Mutating a nanobody against a PH domain-containing protein

The target was a PH domain-containing protein from Flavobacterium, possibly a single domain of it: MKKSTYLYSFIMEYDDGSYISQVEATNEREAMISWLENLDITTIDNFSLNDKIRLIEENFIEENPILISGCKNIWCFGLRIKKNKALALVNMIKTLK

The starting nanobody, numbered sequentially along its chain, was: QVQLQESGGGLVQPGGSLRLSCAASGSISSIRVLGWYRQDPGKGRELVALIFSGGNLDYAGSVKGRFTISRDNAKNTVYLEMSSLKPEDTAVYYCNALDYYYGDRTENFWGQGTQVTVSS

This is the structural model for those sequences.
């Protein structure tokens, strides 16, 4: 028995960098959780393992992602990774199979 | 609510190996993040390793390549395999379970700790 999954693409703009990654998930909420859990922070400047666990402990997904006006299947949300840096802006895009 | 009990600490010579175990009072299969932390006297608690329910692993740079976190859901146990131990690995090691769901409160559970001492 195979669950339907979708491909979710994430584009994070943070600290003058752009970071693109993908997860498969059954819905948007699981996609956001899975994305952070699987994110390879070793490739991202100014994003430590302590930052990652803190974002998880703060339940970073409590706020709903904002559907981009005029688009389907494109959302954005923000992450406060470092207090002394600009908010990381993340776009999440669902791909239909 | 989950309760955690660490074991397997002890005294070991530099270069030695130890396996720490963390027994949970309930199922760990659905817990989102399980981890190990350590603390020296007079210092803050330091993150060592994480294992996520989806299988992803993260390690502190100081232990990467020497330590391995794993879990056995059938035994409700988390492990930390430590090799090539150094004196700076001396600490009390704590097991941690962190559970969270979209829109719900995060729950954080700690064990009591097990001492690891690496010395000649």
């Amino acid at each position: 028995m195979k669950k339907s999954t979708y491909l979710y693409s994430f584009i994070m703009e943070y600290d003058d960098g752009s970071y693109i990654s993908q997860v498969e998930a059954t819905n948007e909420r699981e996609a956001m959780i899975s994305w952070l859990e699987n994110l390879d922070i070793t490739t991202i400047d100014n994003f430590s393992l302590n930052d990652k666990i803190r974002l998880i402990e703060e339940n970073f997904i409590e706020e709903n992602p904002i559907l981009i006006s005029g688009c389907k299947n494109i959302w954005c949300f923000g992450l406060r990774i470092k207090k002394n840096k600009a908010l990381a802006l993340v776009n999440m895009i669902k791909t239909l199979k | 609510q989950v309760q955690l009990q660490e074991s397997g600490g002890g005294l070991v010579q530099p270069g030695g190996s130890l396996r720490l175990s963390c027994a949970a009072s309930g199922s760990i299969s659905s817990i989102r993040v399980l981890g190990w932390y350590r603390q020296d006297p007079g210092k803050g608690r330091e993150l060592v390793a994480l294992i996520f329910s989806g299988g992803n692993l993260d390690y502190a740079g100081s232990v990467k390549g020497r330590f391995t976190i794993s879990r056995d859901n059938a035994k409700n146990t988390v492990y930390l395999e430590m090799s090539s131990l150094k004196p700076e690995d001396t600490a009390v090691y704590y097991c941690n379970a962190l559970d969270y769901y979209y829109g719900d409160r995060t729950e954080n559970f700690w064990g009591q700790g097990t001492q690891v001492t690496v010395s000649s």

All structures and effects described here were computed by structure prediction and comparison of the modelled interfaces, and none was measured.

The first variant changed N to K at position 108, in CDR3, where the asparagine only grazed target E57. The prediction was essentially unchanged, and the mutation was dropped. The lysine formed a salt bridge with E57, but binder F52 lost its packing against target K52, which may have offset the benefit.

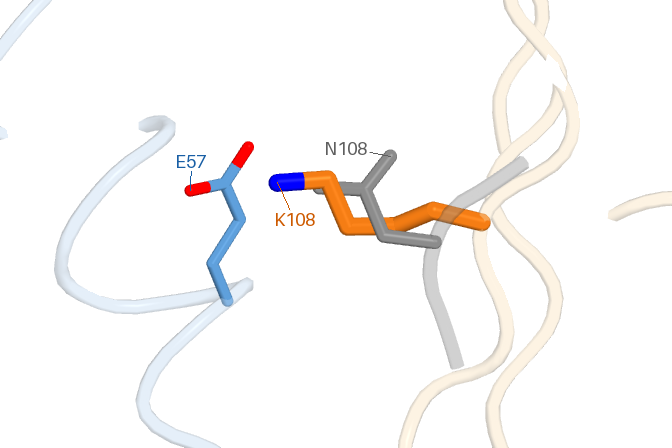
The N to K mutation at position 108 beside target E57, with the old side chain gray, the new one orange and target residues blue. Dashes in these pictures mark polar contacts in a single prediction; the description keeps to bonds found in a majority of the models.

The next variant combined R to S at position 32 (CDR1) with L to R at position 98 (CDR3). R32 had formed a salt bridge with target E37, and L98 had packed against target E57. The pair was predicted to destabilize the complex severely and was discarded. The model could not place the binder reliably. Either the lost charge pair or the replacement of a nonpolar side chain could have been responsible.

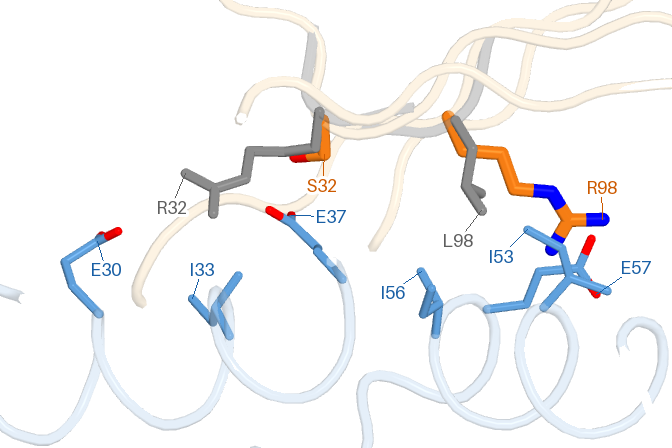
Mutations at positions 32 and 98, laid onto the earlier design's pose, with target E30, E37, I53 and E57.

D to L at position 58 (CDR2) came with Y to H at position 100 (CDR3). D58 had packed on target L49 and paired with target K52, while Y100 had rested on target I33 and I56 and hydrogen-bonded to E37. This was a large predicted loss, and neither mutation was kept. No dependable binding mode emerged. Leucine cannot form a salt bridge, and histidine is shorter and more polar than tyrosine, so either may have hurt.

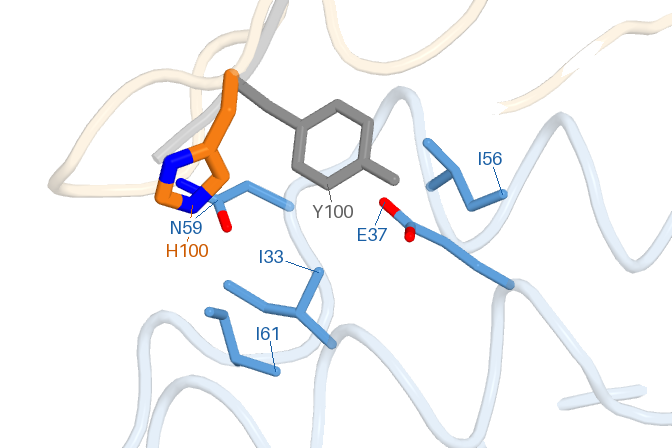
Y to H at position 100, laid onto the earlier design's pose, with target I33, E37 and I56.

Another variant made S to R at position 53 (CDR2) and Y to E at position 101 (CDR3). S53 had brushed target E37, and the backbone of Y101 had hydrogen-bonded to target N59. It came out ahead in the prediction and became the best design so far, carrying both mutations forward. R53 made no lasting contact and E101 hardly reached N59, so their own contacts did not explain the gain. The effect may have been indirect, since binder R32 now also engaged target E30 and I33.

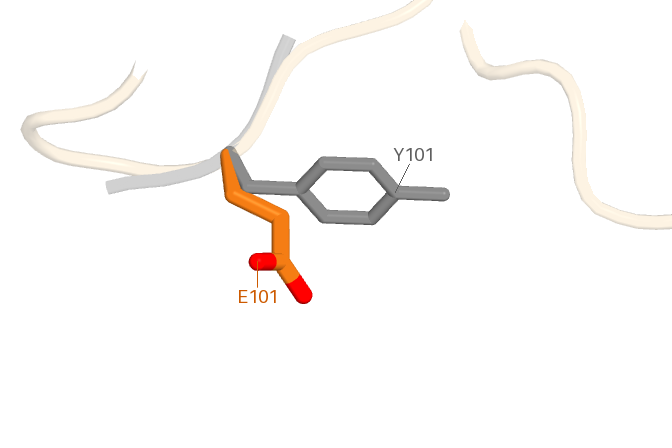
Y to E at position 101, with no target residue close enough to draw.

Y to N at position 59 replaced a CDR2 tyrosine that lay just within reach of target L49. The mutation was expected to hurt and was set aside. Asparagine touched L49 just as faintly, leaving no explanation in the contacts.

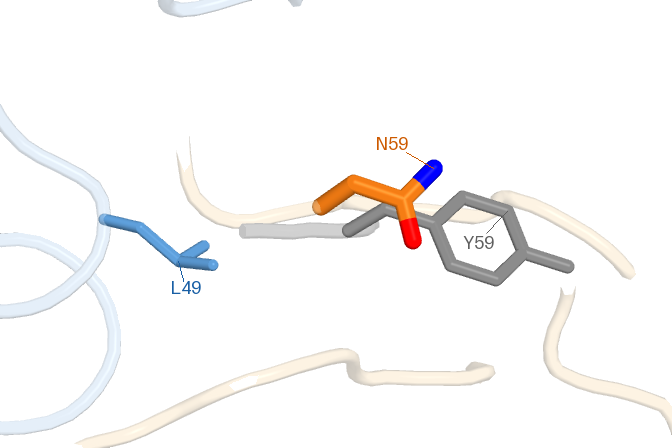
Y to N at binder position 59, with target L49.

E to K at position 101 was then paired with Y to A at position 102. E101 had skimmed target N59, whereas Y102 had packed on target R29, I61 and N64 and hydrogen-bonded to E63 and N64. The variant was predicted to diminish binding sharply and was rejected. K101 remained peripheral, and A102 retained only the packing on I61. Losing the ring was a plausible cause, although the charge reversal may have contributed.

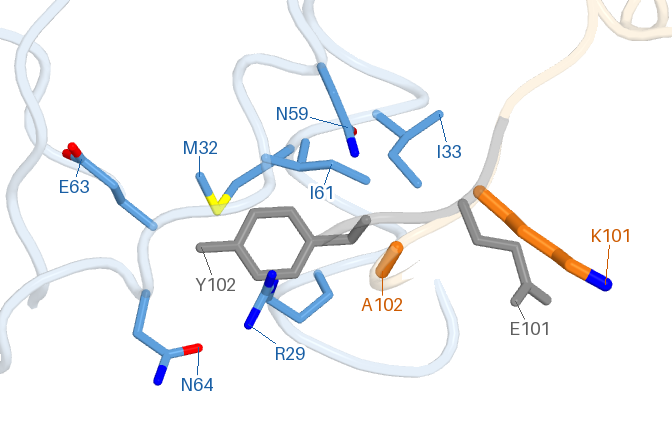
Mutations at positions 101 and 102, with target R29, N59, I61, E63 and N64.

Y to L at position 100 was tested alone, replacing the tyrosine that covered target I33 and I56 and bonded to E37. It fell far behind in the prediction and was not retained. The binder's position became uncertain. Nonpolar character alone was apparently insufficient, as leucine lacks both the flat ring and the hydroxyl that reached E37.

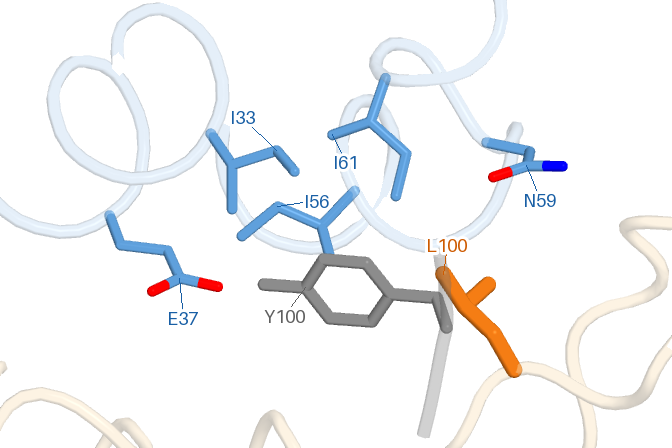
Y to L at position 100, with target I33, E37 and I56.

G to S at position 103 added a small side chain where CDR3 lightly touched target N59. The predicted effect was neutral, so glycine stayed. Serine only brushed target R29 and I61, probably too loosely to matter.

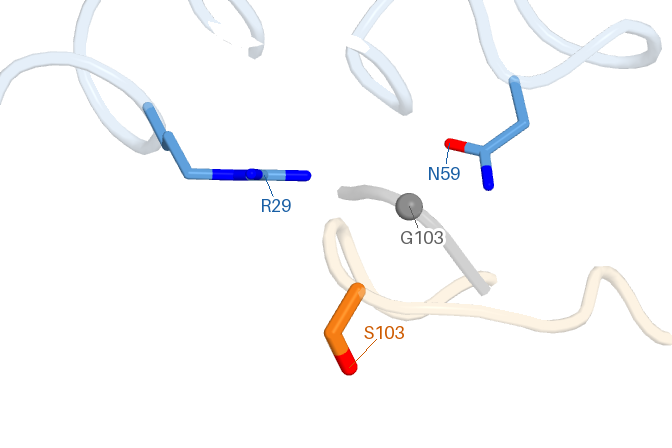
G to S at position 103, with target R29 and N59.

R to S at position 32 was next combined with N to F at position 108. R32 had bridged target E30 and E37 and packed on I33, while N108 had grazed target E57. A large predicted loss followed, and the pair was dropped. The model found no trustworthy arrangement. Suspicion again fell on removing a positive charge from an acidic patch, though the bulky phenylalanine could not be excluded.

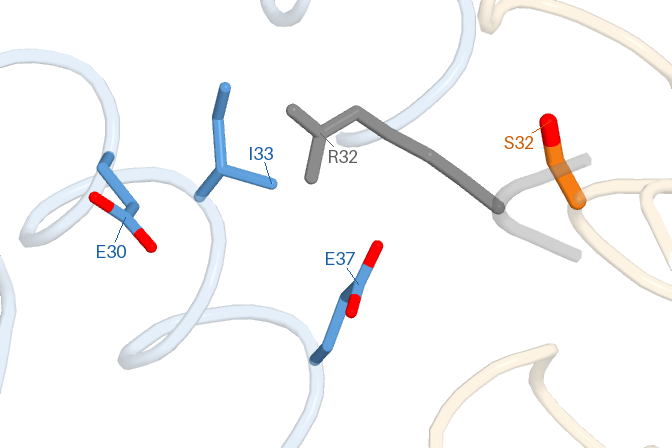
R to S at position 32, with target E30, I33 and E37.

N to D at position 56 (CDR2) accompanied Y to F at position 100. N56 had hydrogen-bonded to the backbone of target E37 and packed on N38, and Y100 had contacted target I33, I56 and E37. Together they were expected to hurt badly, and both were discarded. The docking was again unreliable. Phenylalanine lacks the hydroxyl for E37, and aspartate brings negative charge near that glutamate, so both offered plausible explanations.

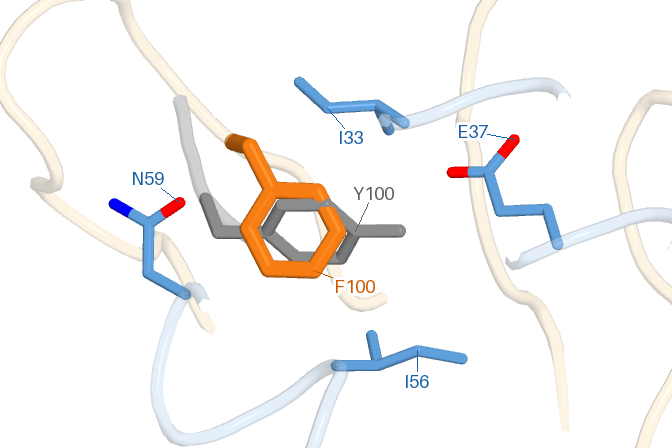
Y to F at position 100, with target I33, E37 and I56.

L to G at position 98 removed a side chain that had packed on target I53 and E57. This was predicted to destabilize the complex greatly, and leucine was kept. No convincing binding mode remained. Glycine probably left a gap against the target helix and may also have loosened CDR3.

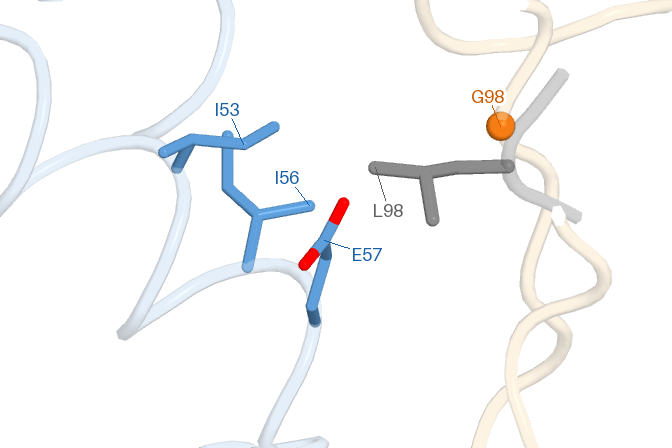
L to G at position 98, with target I53, I56 and E57.

N to Q at position 56 lengthened the amide that bonded to the backbone of target E37 and lay against N38. The variant came out level in the prediction and was not adopted. Glutamine kept the N38 packing but lost the hydrogen bond, suggesting that the bond was dispensable. Elsewhere, binder Y100 gained packing on target E37, and binder T106 lost its bond to the backbone of target E57.

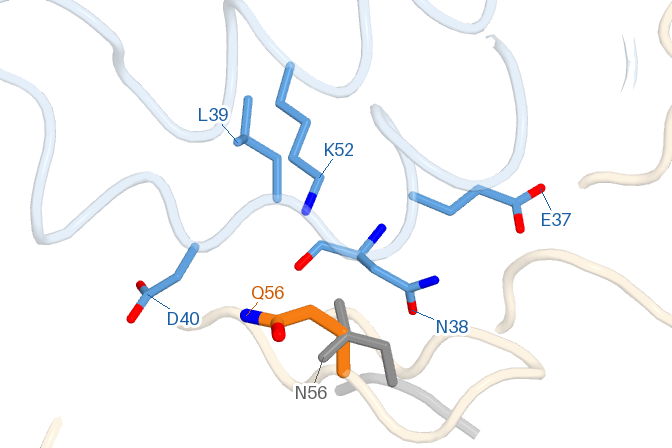
N to Q at position 56, with target E37, N38 and K52.

The same N to Q at position 56 was then joined by R to S at position 32, altering the residue beside target E37 and N38 and the one bridging E30 and E37. The combination was predicted to diminish binding greatly and was rejected. Q56 still packed on N38, but S32 held no stable contact. Because Q56 alone had been neutral, losing R32 was the likely cause. Binder R53 picked up a salt bridge with E37, evidently without compensating.

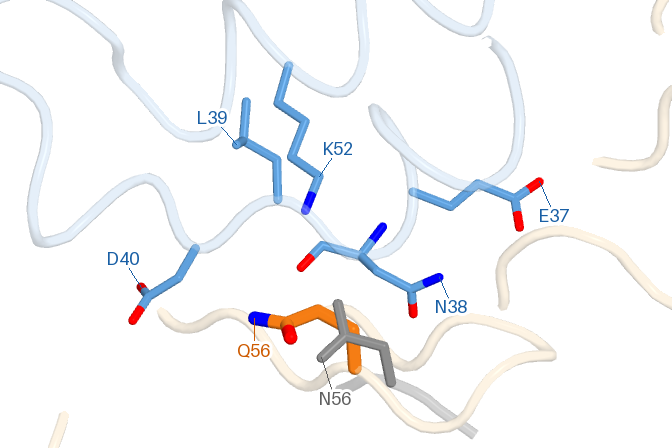
N to Q at position 56 in the combined variant, with target E37, N38 and K52.

Y to H at position 102 replaced the ring that contacted target R29, I61, E63 and N64. There was no appreciable predicted change, and tyrosine stayed. Histidine kept only the packing on R29. Considered alongside the alanine variant, this suggested that a ring against R29 mattered more than the tyrosine's hydrogen bonds.

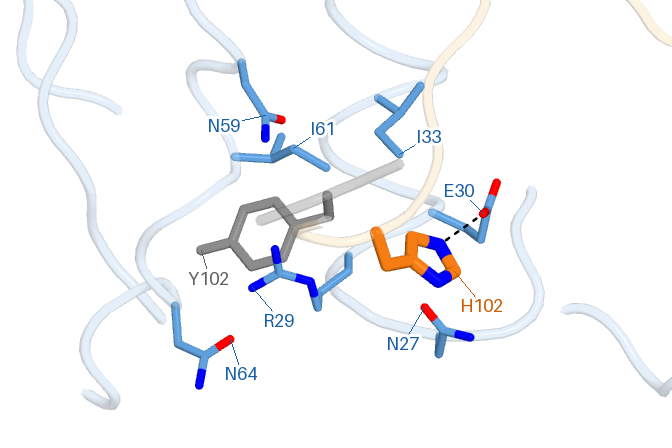
Y to H at position 102, with target R29, I61 and N64.

R to P at position 105 changed a CDR3 residue with no persistent target contact. It was a predicted gain and became the best design so far. Proline made no stable contact either, but its neighbors shifted. Y100 gained packing on target I61, the G103 backbone bonded to target E62, and T106 traded the backbone of target E57 for N59, which binder D104 released. Proline restricts the backbone and may have favored a better-fitting loop shape.

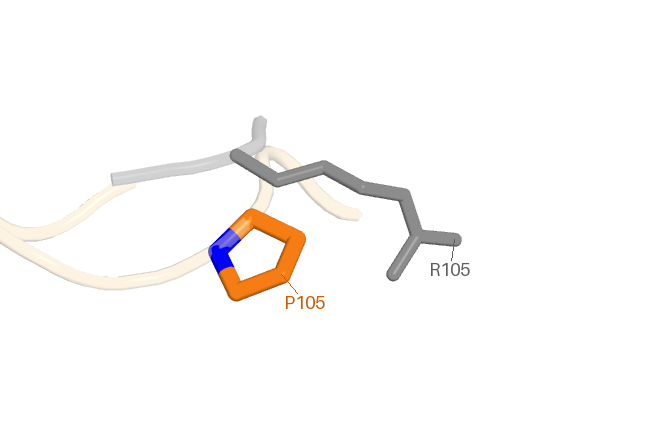
R to P at position 105, with no target residue close enough to draw.

F to A at position 52 (CDR2) was combined with T to F at position 106. F52 had packed on target E37, K52 and I56, and T106 had bonded to target N59. The variant came out far behind in the prediction and was discarded. A52 reached only E37, while F106 lay against target E57. Binder R53 gained a salt bridge with target E30, but the recent contacts with I61 and E62 disappeared. A cavity at position 52 or a displaced CDR3 could each explain the loss.

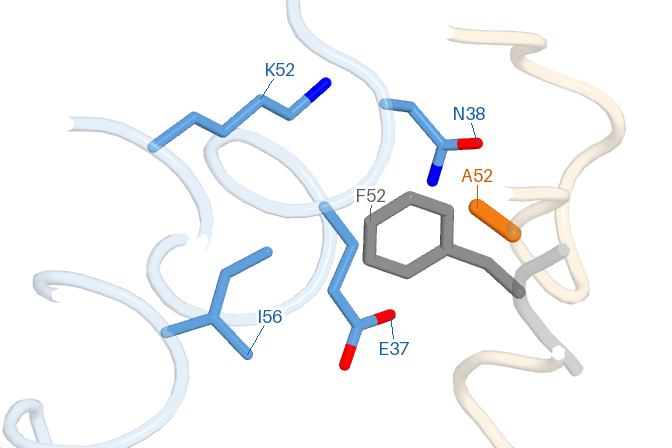
F to A at binder position 52, with target E37, K52 and I56.

The best design overall carried S to R at position 53, Y to E at position 101 and R to P at position 105. It was a large predicted gain over the start, with moderate confidence in the modelled interface.

Its sequence was: QVQLQESGGGLVQPGGSLRLSCAASGSISSIRVLGWYRQDPGKGRELVALIFRGGNLDYAGSVKGRFTISRDNAKNTVYLEMSSLKPEDTAVYYCNALDYEYGDPTENFWGQGTQVTVSS

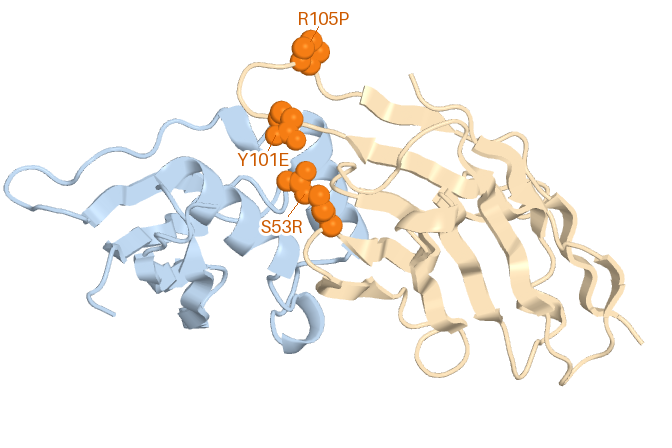
The final complex, with the target pale blue, the binder pale orange and the mutated side chains as orange spheres.

For this target, the predictions favored a binder with arginine at position 32 facing target E30 and E37, tyrosine at 100 combining nonpolar packing with a hydrogen bond to E37, and leucine at 98 against target I53 and E57. Binder F52, D58 and a ring at 102 also appeared worth keeping, although the losses there came only from paired mutations. Binder L47 and L50 covered target L49 and I53 but were never varied. Conservative changes were tolerated at positions 56 and 103, and the gains came from positions with little direct contact, including proline at 105. The predictions argued against shrinking the main contact residues, replacing binder Y59 with asparagine, or assuming that an extra salt bridge would improve the interface.